Nanobody mutations at the surface of a VWFA domain-containing protein

The target is a VWFA domain-containing protein from a bony vertebrate: MWCSASVDILFLLDGSYSIGRGSFERSKHFAGKLCDALDIHPGRVRVGMVQFSSAPHLEFSLDSYLTKQEVKERIKRTAFRGGSTETGRALKYILRKGFPGGRNLTVPKILIIISDGKSQGSTTVPAMQVKERGTTVFAVGIKFPRWEELHAVASEPTEQHVLFAGDASDAANGLYSALSSSVCSVTTPGNRSPACLPLTPLL

The starting nanobody is: EVQLVESGGGQVETGGSLRLSCQASGSIFSLYALAWFRQRPGKEREFVATISKDDGTTTYGSSVKGRFTISRDNAKSTVYLQMNSLKPEDTAVYYCYALRADDESWGQGTQVTVSS

Structure prediction before any mutation:
């Protein structure tokens, strides 16, 4: 049975020289594939994007684009910035700004970090603070990821919140399944939380 | 809270043109993403056109692309829909839509009727 899910999703893409231009393009491709499966609509799923390297940069807010078509095109046009890998700064930006253009905290907040996990400086405290505010964090490893950092950043249980994008289609399907389970796992009468997203194979 | 009032609807023959306007009030207009939707007889409300608040990028539904043009005038707090080469299947109630974070607003709609 289909139900409408209201969820705010923010992509946090690693645009450092550690990642490189080629892997950054693959990160955008993965994000676009996931968006194909999402019911992107201002009343249901909203998507925004931050690229980080030496500093975080808001590429677009959750209310910038109203359709899946626009979101996918904007992701595709995102330019690689390069620089150092300051993941901690990006997480502190999320703490200060929340999800720009998003809804209030009755709508679930999901942060999807796409990175190789080779950050300069500590990520542990700001990641813990993001999660403590109710944000669910998924970490998607690319290239040759440093798994210890990705597991530390992601929400518990890490087995369900850490993925590898070796095959972008398989990883996007896995993440969509995990998102659906997270959003649709509870239907509580009288609450505004219950919604289900169907599993859509990404071929 | 932004309030929206559409105007410019009416009856037109196939191949004709109409220009819809949507006047906004009650908030800072430039901060909103803007769109037009329509509801054809017996159908659900569907997307027609949108113009981004960030960079002014426009996007159109496939059935209207190349015929319709969305534009905005922030000084007048107005969004427009220029409809050219109208077809009978464009007959619908057209709705203006504005979005900023939790502030979501619809106009009351304006009827467009395209006769053969």
């Amino acid at each position: 049975m289909w139900c409408s899910a209201s969820v705010d999703i923010l992509f946090l893409l690693d645009g450092s020289y550690s990642i490189g231009r080629g892997s950054f393009e693959r990160s955008k491709h993965f994000a676009g594939k996931l968006c194909d499966a999402l019911d992107i609509h201002p009343g249901r799923v909203r998507v925004g994007m931050v690229q980080f390297s030496s500093a975080p940069h808001l590429e677009f807010s959750l209310d910038s684009y109203l359709t899946k078509q626009e979101v996918k095109e904007r992701i595709k046009r995102t330019a690689f910035r390069g620089g150092s890998t300051e993941t901690g700064r990006a997480l502190k930006y999320i703490l200060r700004k929340g999800f720009p253009g998003g809804r209030n905290l009755t709508v679930p907040k999901i942060l999807i970090i796409i990175s190789d996990g080779k950050s300069q400086g500590s990520t542990t405290v700001p990641a813990m603070q993001v999660k403590e505010r109710g944000t669910t964090v998924f970490a998607v490893g690319i290239k040759f990821p440093r798994w210890e950092e990705l597991h530390a950043v992601a929400s518990e249980p890490t087995e369900q919140h850490v993925l590898f994008a070796g095959d972008a289609s398989d990883a996007a399907n896995g993440l969509y399944s995990a998102l659906s389970s997270s959003v649709c796992s509870v239907t509580t009468p009288g609450n505004r939380s219950p919604a289900c997203l169907p599993l859509t194979p990404l071929l | 809270e932004v309030q929206l009032v559409e105007s410019g609807g009416g009856q037109v023959e196939t191949g004709g043109s109409l220009r819809l306007s949507c006047q906004a009030s009650g908030s800072i207009f430039s901060l909103y993403a803007l769109a037009w939707f329509r509801q054809r007889p017996g159908k659900e409300r569907e997307f027609v056109a949108t113009i981004s608040k960030d960079d002014g990028t426009t996007t159109y539904g496939s059935s209207v692309k190349g015929r319709f043009t969305i534009s905005r005038d922030n000084a007048k707090s107005t969004v427009y829909l220029q409809m050219n080469s109208l077809k009978p299947e464009d007959t619908a109630v057209y709705y203006c839509y504005a979005l900023r974070a939790d502030d979501e607003s619809w106009g009351q709609g304006t009827q467009v009727t395209v006769s053969s």

The site is mostly loops, centred on the target's S61 and D63 to T67, with P42, R46, G101 to N104 and the helical Q69 and E70 nearby. The nanobody reaches it with its three binding loops, CDR1 to CDR3, and framework residue F47. Numbering is sequential along each chain and follows no antibody scheme.

All structures here are computed, and each outcome comes from comparing predicted interfaces, with nothing measured. Every variant mutates the working design, meaning the best nanobody so far, and is judged against it.

What happens when S52T and K53R are made together in CDR2?

Result: The variant is a far poorer predicted binder. In the starting design, S52 rests against target Y65 and K53 forms a salt bridge with target D63. Both mutations are conservative, yet the variant cannot be placed reliably on the target, and the contacts do not explain why.

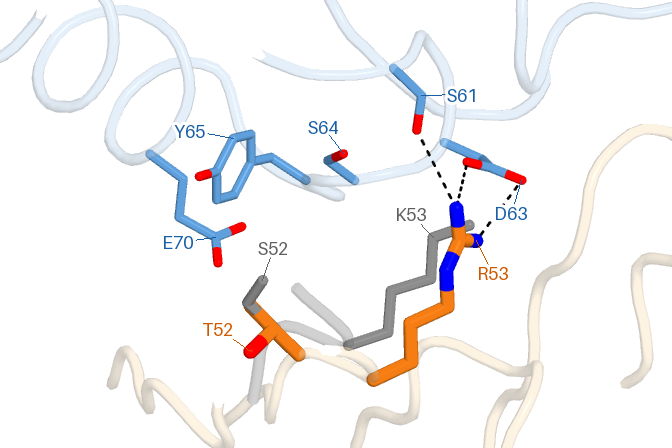
K53R and S52T near target D63, S64 and Y65, with old side chains gray, new ones orange and target residues blue. Only one of the repeated predictions is pictured each time, with dashes for its possible hydrogen bonds; the discussion ignores those that don't recur across predictions.

How do A33P and A35T in CDR1 fare alongside T59N in CDR2?

Result: Predicted affinity decreases sharply. A33 lies against target L66, which A35 only grazes, while T59 meets target Q69 and E70. No dependable complex emerges for the variant. Proline may distort CDR1, but its effect cannot be separated from the others.

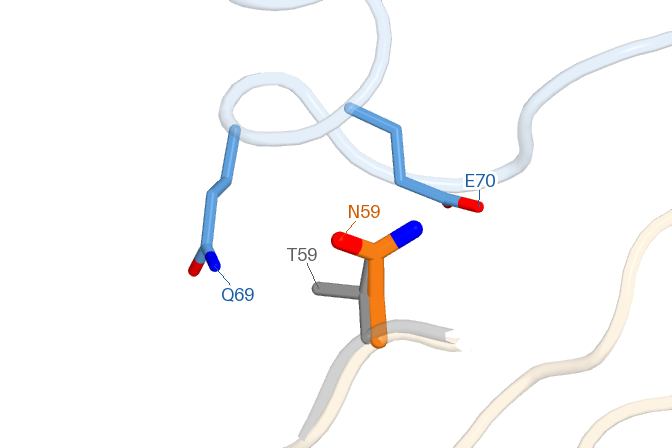
T59N beside target Q69 and E70, with the variant overlaid on the working design's pose.

What follows from L99R, R100S and D102H in CDR3?

Result: The set is predicted to be severely damaging. L99 nestles among target P42, R46, D63 and L66, R100 brushes target D63, and D102 hydrogen-bonds to the backbone of target N104. The new contacts are uncertain, but a long, charged arginine may fit poorly in leucine's partly nonpolar niche beside target R46.

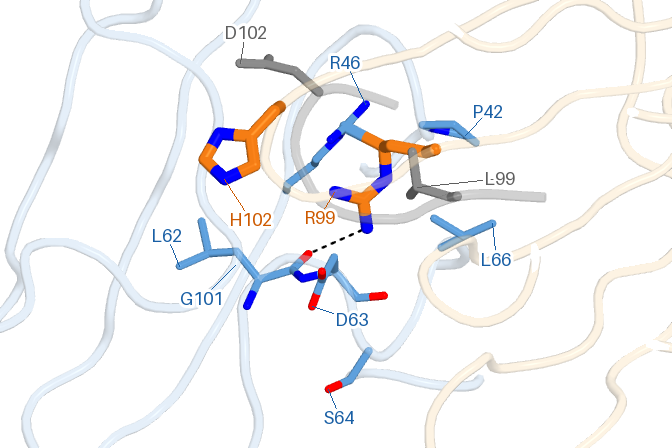
L99R and D102H with target P42, R46, D63 and L66.

How does the nanobody respond to Y97W and D102L in CDR3?

Result: It is predicted to bind much more weakly, with no clear position on the target. Tryptophan may be too bulky where Y97 meets target P42 and L66. Leucine also removes a negative charge beside target R103, so either mutation could be responsible.

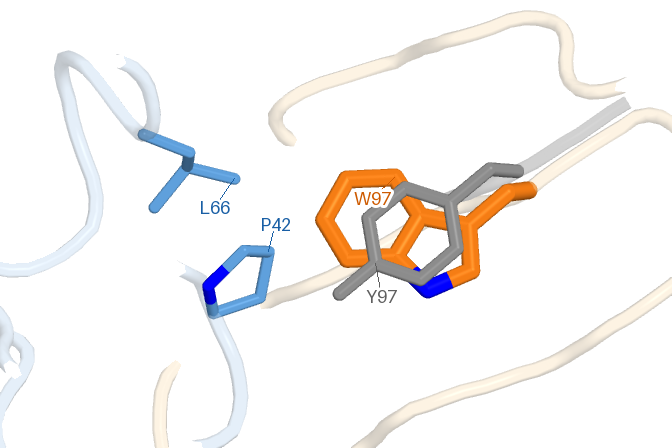
Y97W beside target P42 and L66.

What is the effect of L34M, S52T and R100Y, one in each CDR?

Result: Together they are predicted to diminish binding greatly. Beforehand, L34 has no steady target contact, S52 touches target Y65 and R100 hardly reaches target D63. The variant yields no trustworthy complex, and these sparse contacts leave the cause open.

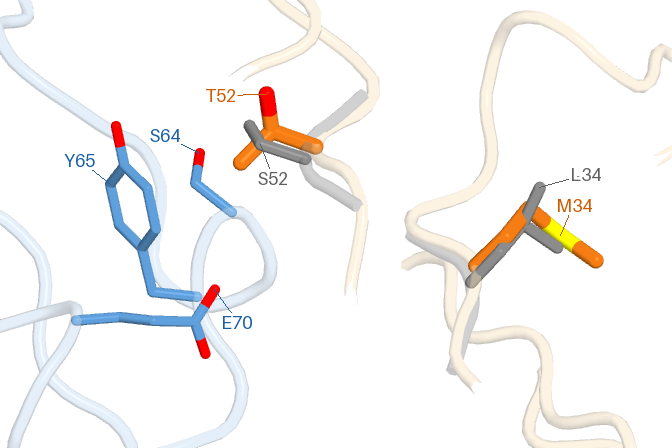
S52T and L34M with target S64, Y65 and E70.

What do K53R and T58P in CDR2 do when combined with A101G in CDR3?

Result: This variant is a better predicted binder and becomes the working design. R53 keeps the salt bridge to target D63 and adds a hydrogen bond to its backbone. The binder's G101 loses alanine's contact with target G101 but retains its backbone hydrogen bonds to target R46 and D63. Position 58 makes no steady contact before or after.

Nearby, D54 switches its hydrogen bond from target S64 to Y65, and S52 loses touch with that tyrosine. No single mutation can be credited.

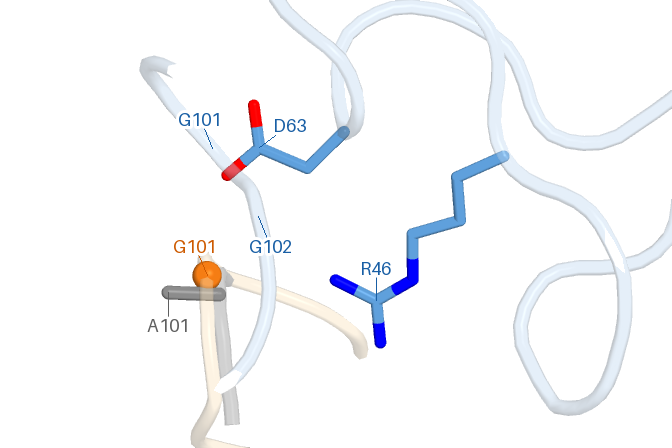
A101G among target R46, D63, G101 and G102.

What happens with A33T in CDR1 and the reversion R53K in CDR2?

Result: Predicted affinity increases substantially, and both mutations are carried forward. T33 keeps alanine's contact with target L66 and adds hydrogen bonds to the backbone of target D63 and S64. K53 holds the salt bridge, trading the bond to target D63's backbone for one to target S61.

S52 regains target Y65 and bonds to the backbone of target S64, while D54 switches back to target S64. A small hydroxyl side chain at 33 plausibly suits this loop's exposed backbone, although A33T is not tested alone.

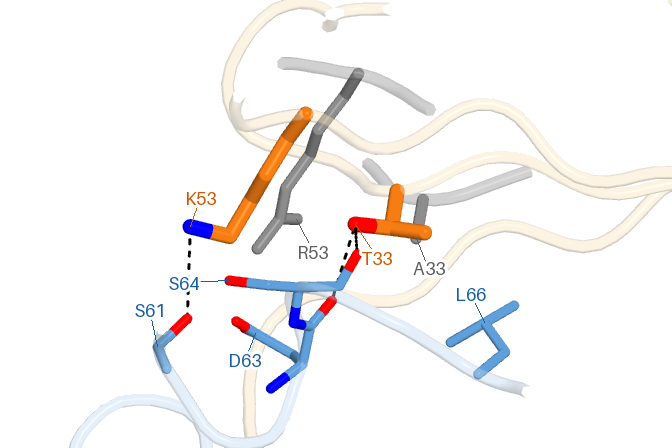
R53K and A33T with target S61, D63, S64 and L66.

How do S52T and T59H in CDR2 compare with the working design?

Result: The pair is predicted to be advantageous and joins the working design. Like serine, T52 bonds to the backbone of target S64 and lies against target Y65. H59 retains target Q69 and E70 and also reaches T67, so its ring's wider coverage may outweigh a lost hydrogen bond between binder D55 and target Y65. S52T also appears in two earlier, much poorer variants, which warns against judging a mutation by its group.

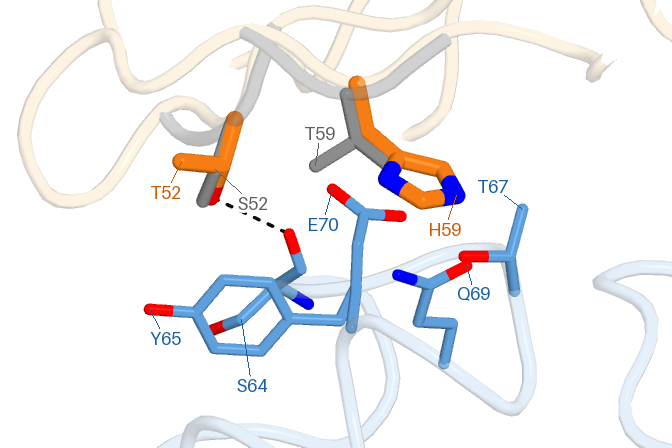
T59H and S52T with target S64, Y65, T67, Q69 and E70.

What comes of placing two valines in CDR2, T52V and K53V?

Result: Binding is predicted to be far weaker, and the variant has no reliable placement. Valine resembles T52 in shape but lacks a hydroxyl to offer the backbone of target S64. Nor can it reproduce K53's salt bridge to target D63 or its bond to target S61. Losing this polar network is a likely cause.

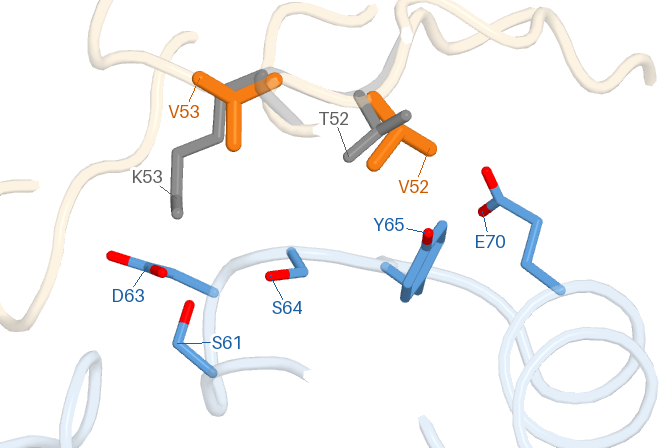
K53V and T52V near target S61, D63, S64 and Y65, overlaid on the working design's pose.

How do two positive residues fare, T33K in CDR1 and D102R in CDR3?

Result: They make a much poorer predicted binder. K33 gains a salt bridge to target E70 but loses threonine's bonds to the target backbone. R102 still touches target R103 and N104, without the hydrogen bond to the latter.

T52 also loses target S64 and Y65, and K53 its bond to target S61. New contacts from binder F37, T50 and H59 apparently fail to compensate for the disrupted network.

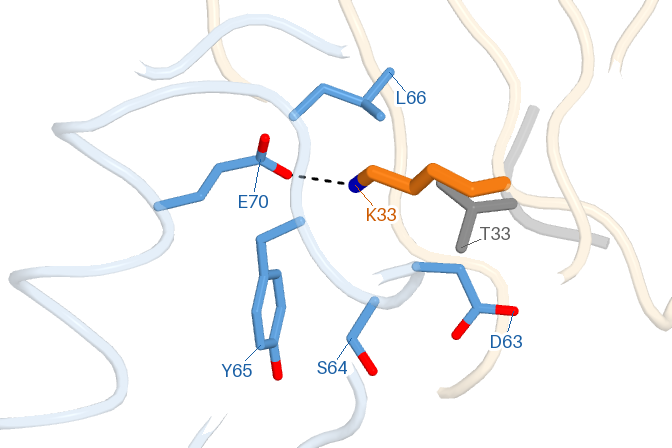
T33K among target D63, S64, L66 and E70.

What if D54A in CDR2 and D102N in CDR3 remove two negative charges?

Result: The variant is predicted to bind more weakly. A54 loses the hydrogen bond to target S64, and K53 loses its bond to target S61. N102 still bonds to the backbone of target N104 and touches target R103, though presumably with less electrostatic attraction. Either site could account for the decline.

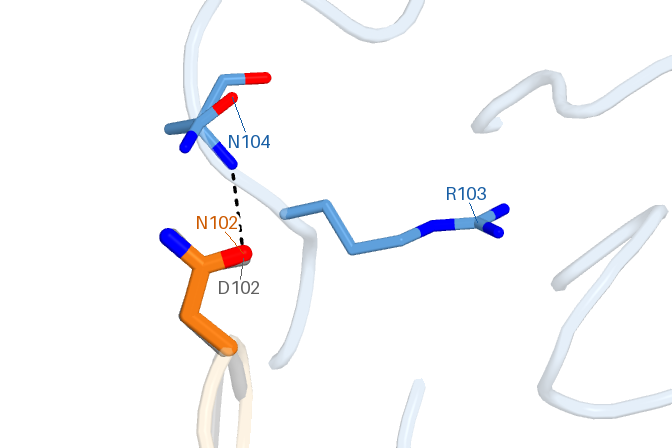
D102N beside target R103 and N104.

What do the adjacent CDR3 mutations R100T and G101R do?

Result: They are predicted to be highly damaging, leaving no credible bound arrangement. R100 only skims target D63, whereas the binder's G101 bonds through its backbone to target R46 and D63. An arginine there might crowd this close approach and repel target R46.

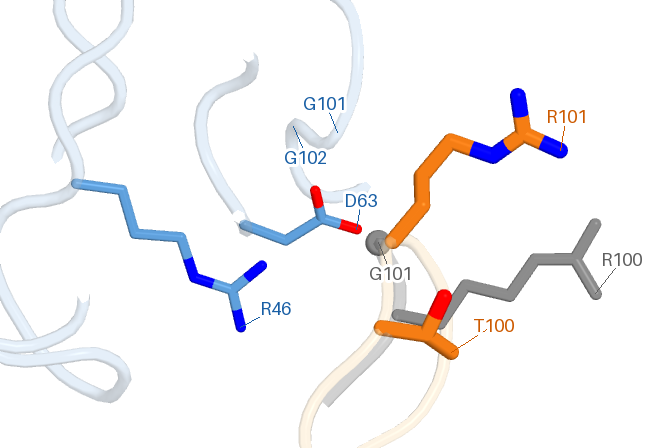
G101R and R100T with target R46, D63, G101 and G102.

How does T52N in CDR2 combine with D102A in CDR3?

Result: Predicted affinity decreases. N52 stays against target Y65, but both it and T33 lose their bonds to the backbone of target S64. A102 still touches target R103 and exchanges the bond to target N104 for a backbone-to-backbone bond with target G102, which seems insufficient to cover the losses.

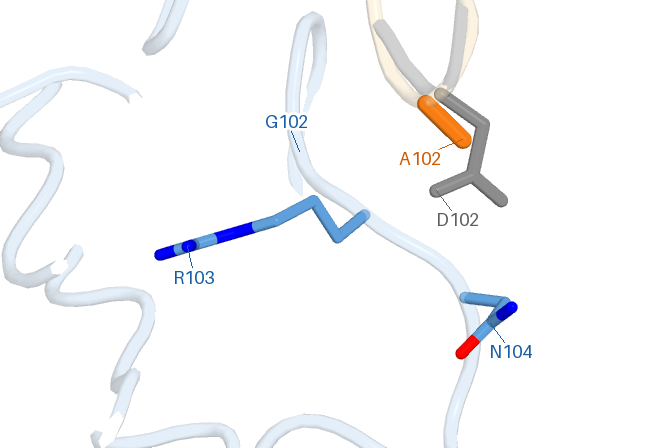
D102A beside target G102, R103 and N104.

What is the effect of T50D in CDR2 with L99E and R100N in CDR3?

Result: This combination is predicted to diminish binding steeply, and its contacts cannot be assigned with confidence. T50 and R100 are marginal in the working design, while L99 rests on target R46 and D63. The new acids at 50 and 99 would lie near target E70 and D63, respectively, so repulsion is plausible.

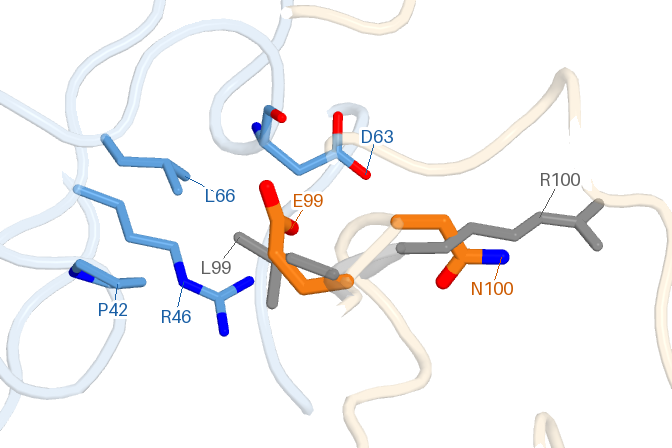
L99E and R100N near target P42, R46, D63 and L66, overlaid on the working design's pose.

What happens when Y97W is paired with G101D in CDR3?

Result: A far poorer predicted binder emerges, without a well-defined complex. Tryptophan again enlarges the ring facing target P42 and L66, while aspartate adds bulk and negative charge where the binder's backbone meets target D63. Both Y97W variants fare badly, but neither isolates it.

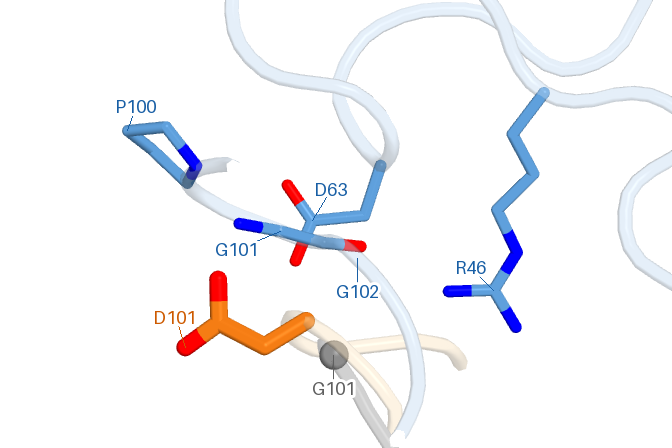
G101D near target R46, D63 and G101, overlaid on the working design's pose.

How does the design fare with T50Y in CDR2 and Y97M and L99Y in CDR3?

Result: Predicted affinity decreases greatly, and the variant's placement is uncertain. Methionine removes the aromatic ring lying against target P42 and L66. The new tyrosines may overfill the spaces near target L66 and E70 at position 50, and target R46 and D63 at position 99.

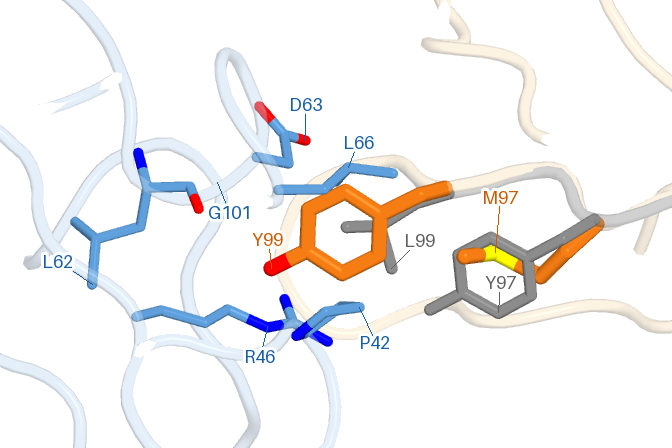
L99Y and Y97M near target P42, R46, D63 and L66, overlaid on the working design's pose.

The best design overall carries A33T, S52T, T58P, T59H and A101G. It is a far better predicted binder than the start, with a confidently modelled interface.

Its sequence is: EVQLVESGGGQVETGGSLRLSCQASGSIFSLYTLAWFRQRPGKEREFVATITKDDGTPHYGSSVKGRFTISRDNAKSTVYLQMNSLKPEDTAVYYCYALRGDDESWGQGTQVTVSS

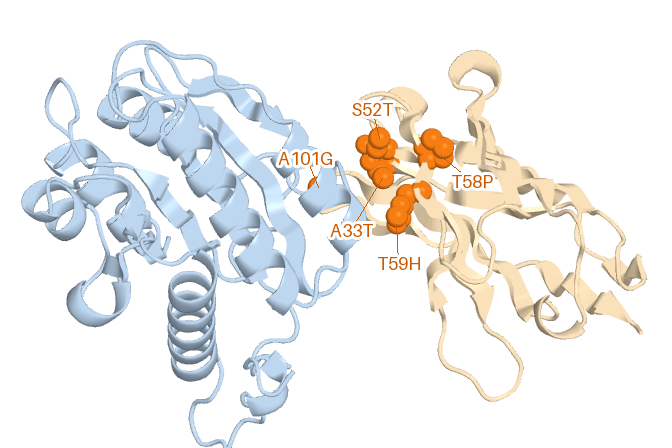
The final complex, with the target pale blue, the nanobody pale orange and side chains that differ from the start as orange spheres.

The predictions favor a binder that meets the target's S61 to Y65 loop with well-placed polar groups. Threonines at binder positions 33 and 52 bond to its backbone, K53 pairs with target D63, and D54 bonds to target S64. Alongside, F47 and H59 cover target T67, with H59 extending to target Q69 and E70.

In CDR3, they favor Y97 against target P42 and L66, leucine at 99, a small residue at 101 whose backbone can approach target R46 and D63, and aspartate at 102 beside target R103 and N104. Because the mutations come in groups, individual preferences remain inferences. On that evidence, avoid stripping polar groups from binder positions 52 to 54, placing bulky or charged side chains at 33, 99 or 101, and replacing Y97 or D102.